# Editing a helical minibinder against a Sel1 repeat protein

The starting design is a 64-residue, three-helix minibinder set against a Sel1 repeat family protein from Thauera. All structures here are computed, as is every verdict on whether an edit helps, harms or preserves binding.

Target sequence: MALQARFKLEDDDLDCVRAADEGDIEAQCDLGLLLLSHGMETEACGWFQKAARHFHPEAMQWLGRCMISGWGTAPDREAGITWLRRAAARGHATAGHMVAWIDTHPGPAPEGAELEAVLDGIEQKVILGALRETAE

Starting binder: MSVEDVKPLRELIAKLRERGHDELAEELEPFLREYKEGKVSRSRYYQVKWNVKRFIRSEEEAAA

Predicted complex (target, then binder):
């Protein structure tokens, strides 16, 4: 609906939208990522929330990132970190690395661009690992 | 334009090469091929695309 008015969707993207609208939790998380990549941060956050309510670990991690970074929602670092901890508790590797960094760094809660830069770096390391692990 | 806003990973790979990131671009080429072959989940594809886009944007902001 409104998504098609904002940007053109590929056929694979249309399948994602349909599945997410029908309640497919994996597709809801995927749709959040698609929307985020197109700058539709408020809509992305909403879809991550839907999937995270059903304890989808990837969506929990992304909702946490949205809250820490203020993507589509008012920044709330404590709530965002709580969501990262929940994702880590369910075995999400990227969230686990983020939480480990947060827990081992001294001083008051990490602030601003420094936290975002660290989390971006952790995500980039996971991307390289994911590329190397996409073997059959 | 909406078509220009829907950038395939192929275009991001080209941008990485233009910025001197040939090694990462070379790692992404077989990944893109595997996605087209149905060997990579949609979730992983979108995640990789987002992180590559964010990496490029981060460099553009640091150069400003």
């Amino acid at each position: 609906m409104a998504l098609q008015a904002r940007f053109k969707l590929e056929d694979d993207d249309l399948d994602c939208v349909r599945a997410a609208d029908e309640g497919d939790i994996e597709a809801q998380c995927d749709l959040g990522l698609l929307l985020l990549s197109h700058g539709m941060e408020t809509e992305a956050c909403g879809w991550f929330q839907k999937a995270a309510r059903h304890f989808h670990p990837e969506a929990m991690q992304w909702l946490g990132r949205c809250m820490i970074s203020g993507w589509g929602t008012a920044p709330d670092r404590e709530a965002g970190i709580t969501w990262l901890r929940r994702a880590a508790a369910r075995g999400h590797a990227t969230a686990g690395h983020m939480v480990a960094w947060i827990d081992t760094h001294p001083g008051p809660a990490p602030e601003g661009a420094e936290l975002e830069a660290v989390l971006d770096g952790i995500e980039q390391k996971v991307i390289l690992g994911a590329l190397r692990e996409t073997a059959e | 334009m909406s078509v220009e806003d829907v950038k395939p990973l192929r275009e991001l790979i080209a941008k990485l090469r233009e910025r001197g990131h040939d090694e990462l671009a070379e790692e992404l080429e077989p990944f893109l091929r595997e996605y087209k072959e149905g060997k990579v989940s949609r979730s992983r594809y979108y995640q990789v695309k987002w992180n590559v886009k964010r990496f490029i944007r981060s460099e553009e902001e640091a150069a400003a």

Helix 3 supplies most of the interface. Its W50 lies against the target's L36, S37, W62 and W71, while R42 and R54 form salt bridges with the target's D30 and D120. Helix 2 rests L28 and F31 on the target's L131, and helix 1 reaches the target's E10 and H38.

Each variant is built on the template, meaning the best design so far, and compared with it. Residues are the binder's unless assigned to the target.

## Helices 2 and 3

The first variant combines E34K in helix 2 with R44T and F55L in helix 3. R44 lies against the target's A130 and hydrogen-bonds to its backbone, F55 grazes the target's Q124, and E34 has no steady partner. The set is predicted to be neutral, so the template stays. T44 loses the hydrogen bond and L55 drops out of contact, while K34 bonds to the backbone of the target's T134. Gains and losses may cancel.

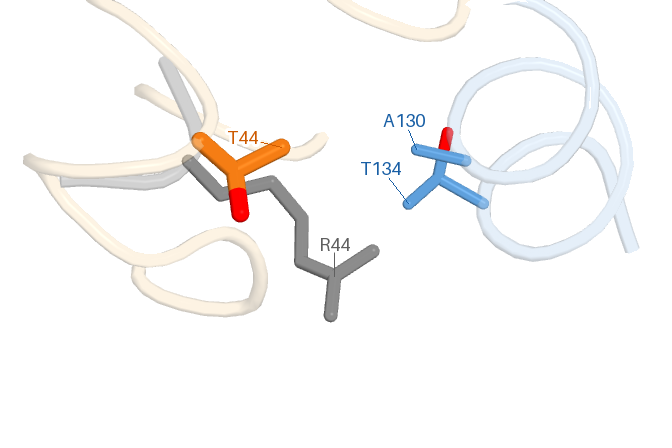
R44T near the target's A130 and T134, with the old side chain gray, the new one orange and target residues blue. The close-ups each come from a single predicted structure, whose polar contacts are dashed; only those that persist from model to model count as bonds in the text.

E27L changes a helix 2 glutamate that only brushes the target's L128, L131 and R132. This edit is predicted to stabilize the complex and enters the template. L27 settles against the target's R132, and P30, E34 and V48 gain packing on the same target helix. Leucine probably suits this largely nonpolar patch, where even arginine offers a hydrocarbon stretch to lean on.

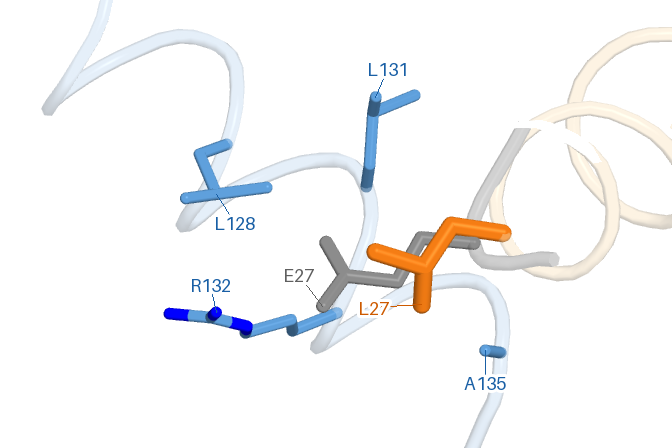
E27L with the target's L128, L131, R132 and A135.

R42Q, K49R and N51Q all fall in helix 3. R42 touches the target's C16 and pairs with its D30, K49 pairs with its E10, and N51 skims its E123, Q124 and I127. Predicted binding is essentially unchanged, and none is kept. Q42 gives up the salt bridge, but R49 adds one to the target's D13 and Q51 hydrogen-bonds to its E123, apparently an even exchange.

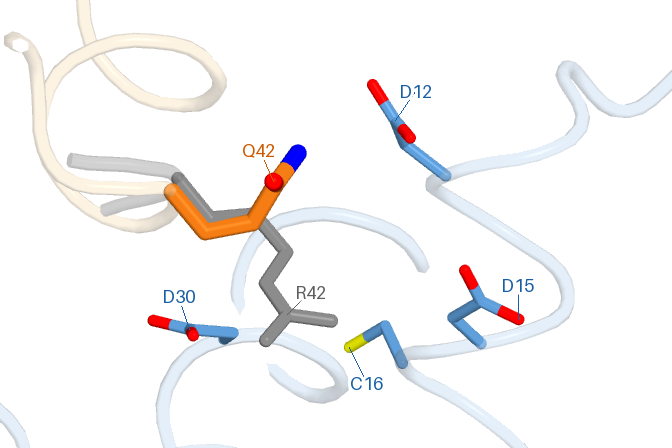
R42Q with the target's D12, D15, C16 and D30.

W50P replaces the helix 3 tryptophan seated among the target's L36, S37, W62 and W71. The edit is predicted to be severely deleterious and is discarded. The binder no longer has a reliably modelled position on the target. Proline removes a broad aromatic surface and lacks the backbone NH a helix needs, so both packing and helix shape probably suffer.

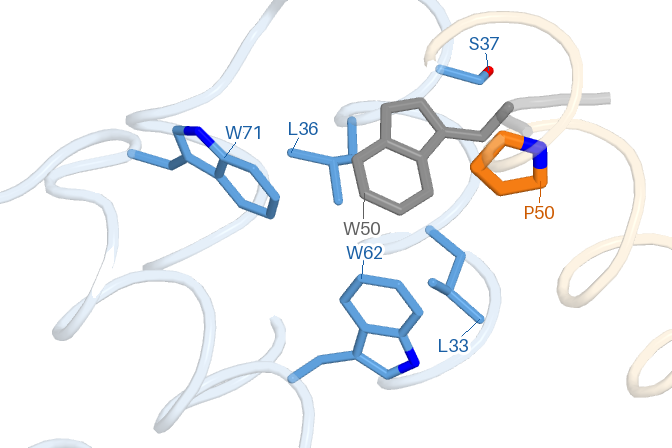
W50P with the target's L33, L36, S37, W62 and W71.

## Contacts around the rim

Another variant pairs P8K in helix 1 with R42K and S43H at the start of helix 3. P8 lies loosely by the target's E10, R42 pairs with its D30, and S43 grazes its D30, L33 and E58. No clear change in binding is predicted, leaving the template as it is. K42 switches to the target's D12 and D13, H43 hydrogen-bonds to its D30 and E58, and K8 only brushes its H38. Lost packing on the target's L33, and acidic helix 1 residues nearing target acids, may offset the new bonds.

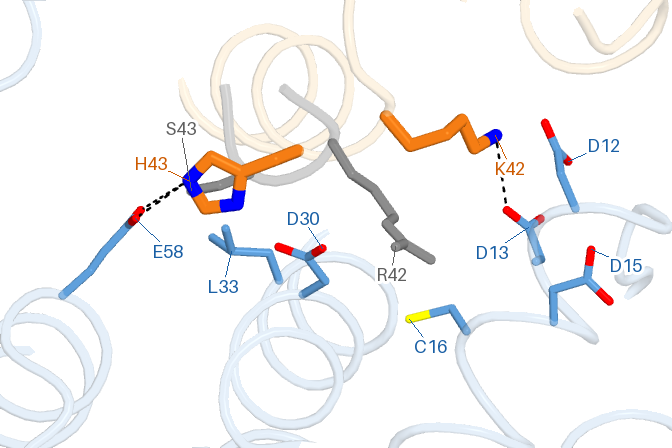
R42K and S43H with the target's D12, D13, D30 and E58 among the residues drawn.

E34K returns, now with K53Q in helix 3. E34 rests on the target's T134, and K53 hydrogen-bonds to the backbone of its S37. The pair is predicted to be beneficial, and both are carried forward. Q53 preserves that bond, while K34 adds one to the backbone of the target's T134. Unlike a charged glutamate, lysine can donate to a backbone carbonyl, which may help, though neither edit is tested alone.

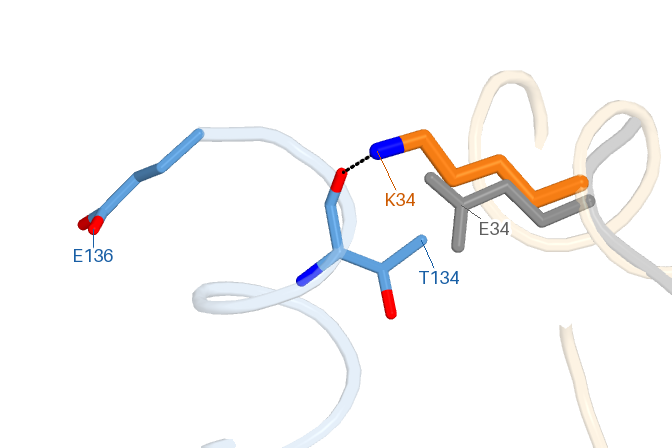
E34K with the target's T134 and E136.

V3A in helix 1 comes with R44P and Q47N in helix 3. V3 touches the target's F7, R44 covers its I127 and A130, and Q47 lies on its L33 while bonding to its E58. Together they are predicted to destabilize the complex, so they are dropped. A3 and P44 lose contact, and N47 trades its packing for a hydrogen bond to the target's E123. Lost nonpolar contact is a plausible cause, as is proline disturbing the helix.

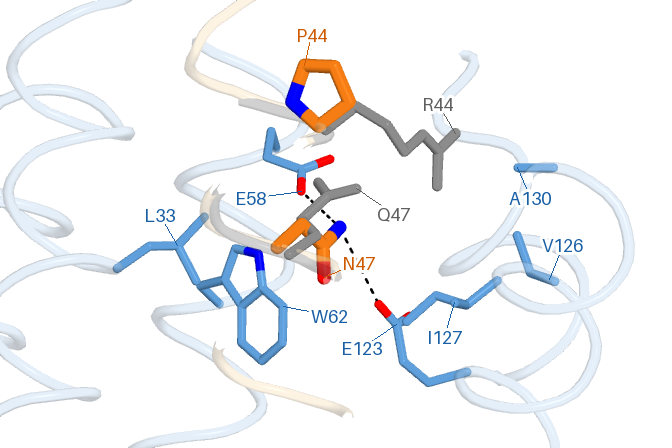
Q47N and R44P with target residues including L33, E58, E123, I127 and A130.

## Helix 1 and the target's N-terminal region

V3E alone puts a charge in place of the valine touching the target's F7. The predicted effect is neutral, and valine stays. E3 finds no steady partner and nearby contacts rearrange. The valine's packing therefore seems dispensable, which makes V3A a less likely culprit in the previous variant.

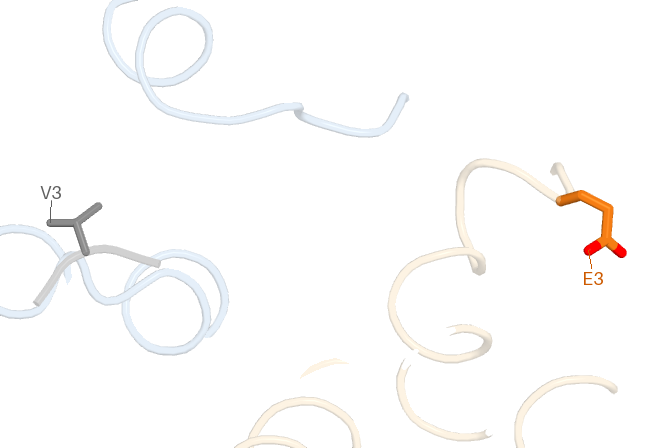
V3E, with the old binder laid onto the new pose and no target residue close enough to draw.

E4R and P8E in helix 1 are combined with K49H in helix 3. The backbone of E4 bonds to the target's H38, P8 grazes its E10, and K49 forms a salt bridge with that same E10. This combination is predicted to be beneficial and becomes the template. R4 lies on the target's F7, bonds to the backbone of its K8 and pairs with its D13. E8 hydrogen-bonds to the target's H38, and the binder's first residues gain contacts with the target's E10 and D12. H49 loses the salt bridge. Placing a positive charge by this acidic stretch plausibly helps, but the edits share the credit.

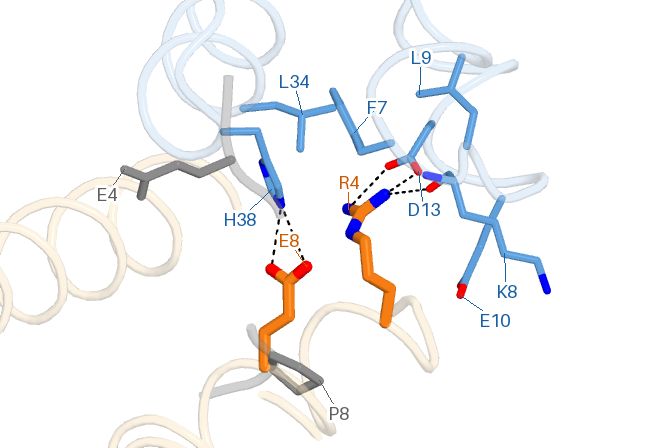
E4R and P8E, with the old binder laid onto the new pose, near target residues including F7, K8, E10, D13 and H38.

## Facing the target's C-terminal helix

L24S and N51Y alter a helix 2 leucine skimming the target's L128 and L131, and a helix 3 asparagine resting on its I127. The variant is predicted to be deleterious and is set aside. S24 loses contact, while Y51 spreads over the target's Q124 and I127, and Q47 leaves the target's L33. Tyrosine may be too bulky here, or L24 may support the fold; the contacts do not decide.

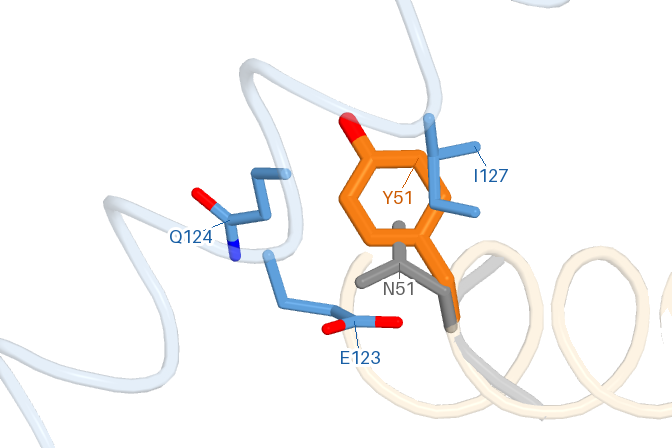
N51Y with the target's E123, Q124 and I127.

N51Y appears again alongside R4V and F31Y. N51 rests on the target's I127, R4 engages its F7, K8, E10 and D13, and F31 in helix 2 covers its L131 and T134. A large destabilization is predicted, and the template is retained. The binder shifts, V4 cannot form the salt bridge, and the first residues release the target's E10 and D12. Y31 keeps the same partners and Y51 again adds the target's Q124. Losing the arginine anchor may matter, although either tyrosine could contribute.

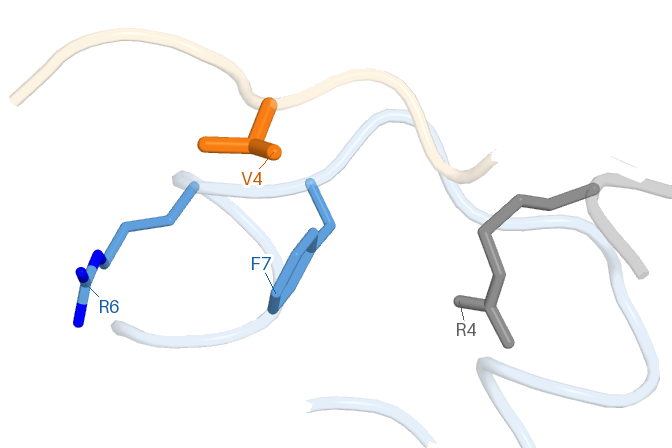
R4V, with the old binder laid onto the new pose, beside the target's R6 and F7.

L28N, F31R and R44Q change both helix 2 residues named earlier as resting on the target's L131, plus an arginine that brushes its V126, I127 and A130. These edits are predicted to be strongly deleterious and go no further. N28 and R31 hydrogen-bond to the target's backbone at L128 and I127 but abandon its L131. Q44 loses contact, and L27, P30 and K34 also lose interactions. Polar bonds seem a poor substitute for covering this hydrophobic patch.

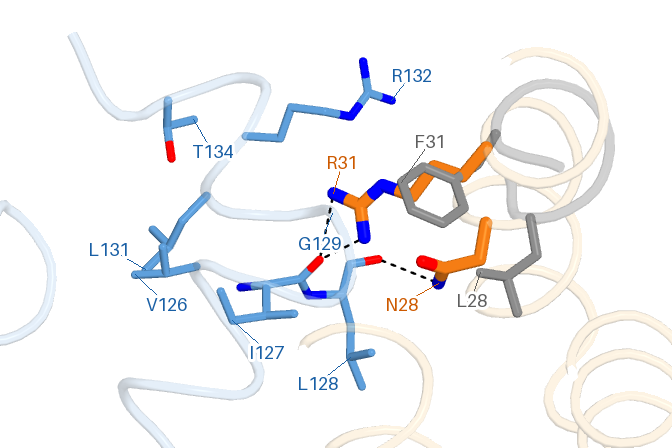
F31R and L28N with target residues including I127, L128, L131 and T134.

E23Y and K34S flank that patch on helix 2. E23 forms a salt bridge with the target's R132, and K34 lies on its T134, bonding to the backbone. The pair is predicted to destabilize the complex and is not adopted. Y23 offers the target's R132 an uncharged hydrogen bond, while S34 hardly reaches its T134. Either the lost charge pair or the shorter reach could be responsible.

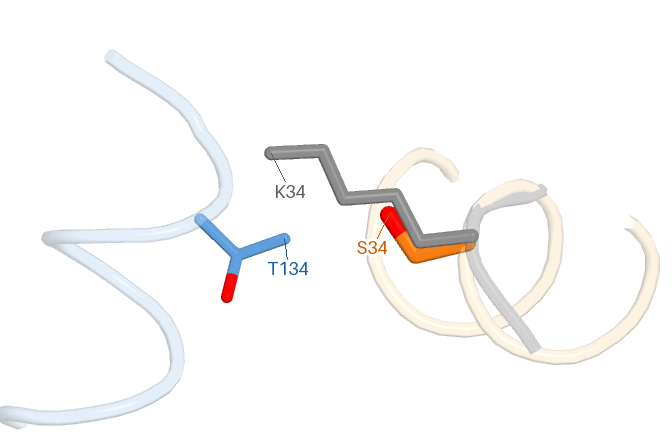
K34S with the target's T134.

## The central helix 3 surface

W50F and N51V change neighbours, one seated among the target's L36, S37, W62 and W71, the other on its I127. Predicted binding improves, and both edits join the template. F50 keeps all those partners, and V51 extends its packing to the target's E123 and Q124. A smaller ring beside a compact nonpolar side chain may fit more snugly, though their separate effects are unknown.

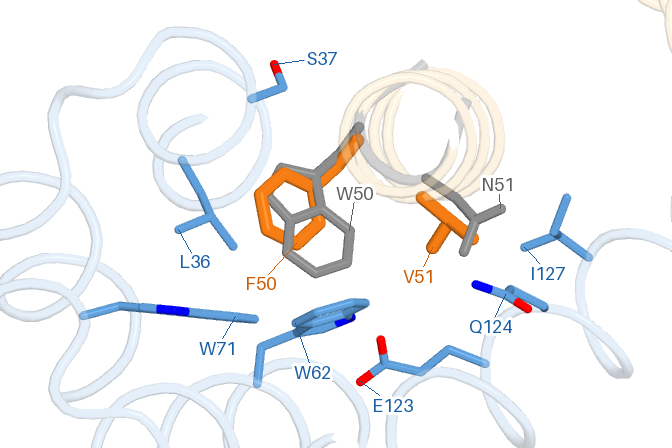
W50F and N51V with the target's L36, S37, W62, W71, E123, Q124 and I127.

K34R, Q47N and F50M are tried together. K34 bonds to the backbone of the target's T134, Q47 touches its L33 and W62 and bonds to its E58, and F50 occupies the site lined by its W62 and W71. The set is predicted to be deleterious, so the template stands. R34 loses the backbone bond, N47 bonds to the target's E58 and W62 but leaves its L33, and M50 no longer reaches its W71. Flexible methionine may fill this site less well than a ring, but every edit sacrifices something.

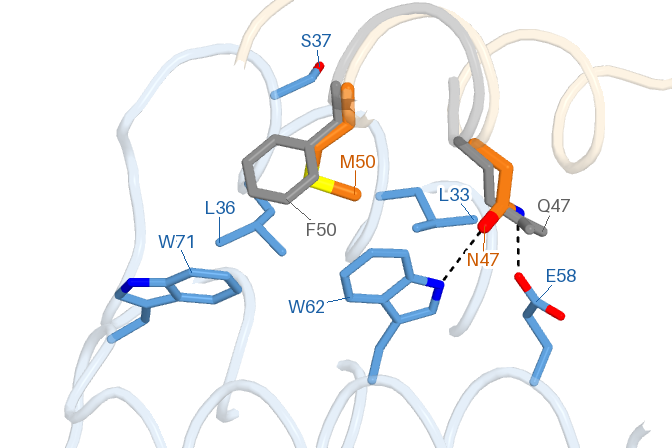
F50M and Q47N with the target's L33, L36, S37, E58, W62 and W71.

S2T and V40I lie in loops, and their companion Y46L lies in helix 3. S2 touches the target's D12, V40 has no steady partner, and Y46 rests on the target's L33 and L34. This variant is predicted to stabilize the complex and is adopted. L46 keeps both leucine contacts and adds the target's D30, T2 moves to its E10, and I40 grazes its T134. The backbone near the binder's N-terminus also regains bonds to the target's E10 and D12. Leucine may nest better against the target's leucines, but no edit is isolated.

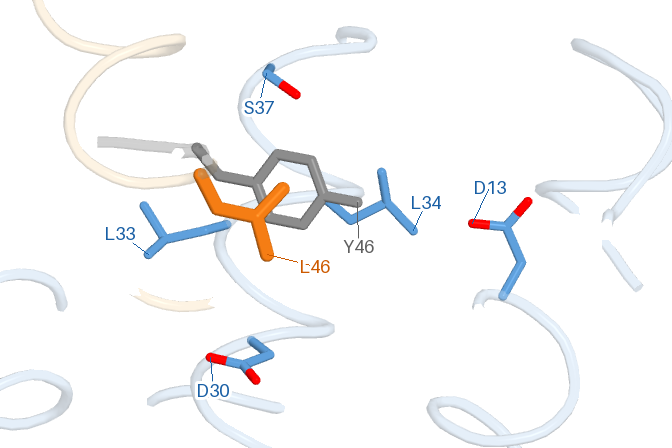
Y46L with the target's D13, D30, L33, L34 and S37.

V52I and F55L affect a helix 3 valine without steady target contact and a phenylalanine lying on the target's Q124. They are predicted to be neutral and are left out. I52 just brushes the target's I127 and L55 keeps the same partner, so the interface scarcely changes.

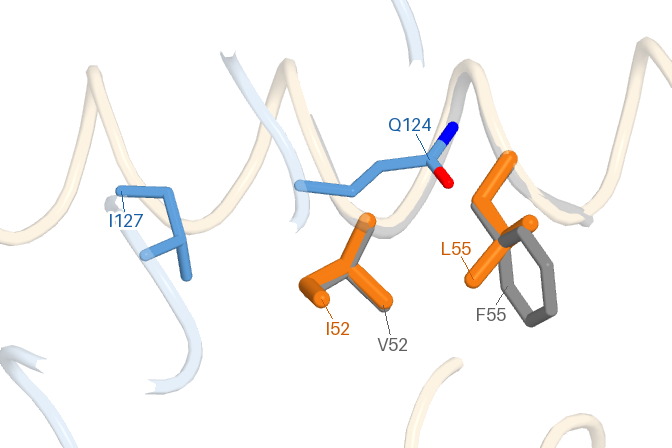
F55L and V52I with the target's Q124 and I127.

Q47L is also paired with F55L, replacing residues that touch the target's E58 and Q124, respectively. Again the prediction is neutral, and the template is unchanged. L47 adds packing on the target's W62 and I127, while L55 stays on its Q124. The contacts do not explain why the extra packing brings no predicted gain.

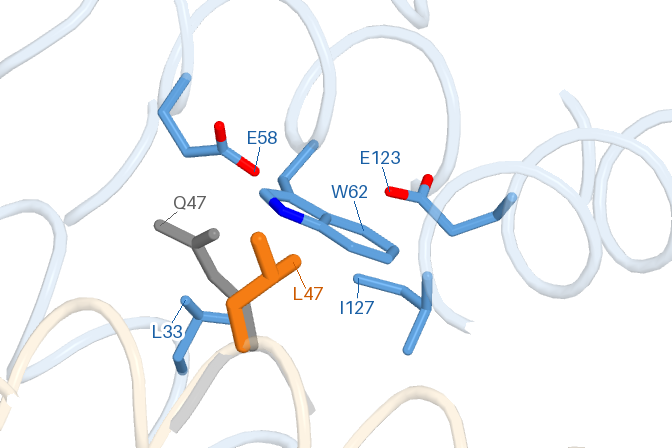
Q47L with the target's L33, E58, W62, E123 and I127.

## The resulting interface

The best design carries S2T, E4R, P8E, E27L, E34K, V40I, Y46L, K49H, W50F, N51V and K53Q. It is predicted to bind far better than the start, with a confidently modelled interface.

Final binder: MTVRDVKELRELIAKLRERGHDELAELLEPFLRKYKEGKISRSRYLQVHFVVQRFIRSEEEAAA

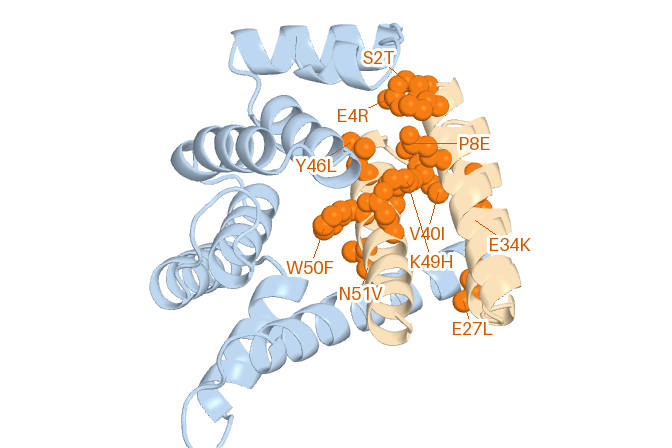
The final complex, with the target pale blue, the binder pale orange and side chains that differ from the start as orange spheres.

The predictions favor a nonpolar centre on helix 3: an aromatic ring at 50 against the target's W62 and W71, a compact side chain such as valine at 51 against its I127, and leucine at 46 on its L33 and L34. On helix 2 they favor hydrophobic residues at 27, 28 and 31 around the target's L131. Leucine at 27 is the only improvement traced to a single edit.

Around this centre, the favored design places R4 by the target's D13, E8 by its H38, E23 by its R132 and K34 by the backbone of its T134. R54 pairs with the target's D120 but is never varied. Positions 3, 42 and 55 appear tolerant.

The predictions argue against proline in helix 3, especially at 50, and against polar replacements over the target's L131. Tyrosine at 51 and asparagine at 47 appear only in variants predicted to bind less well, though always alongside other edits.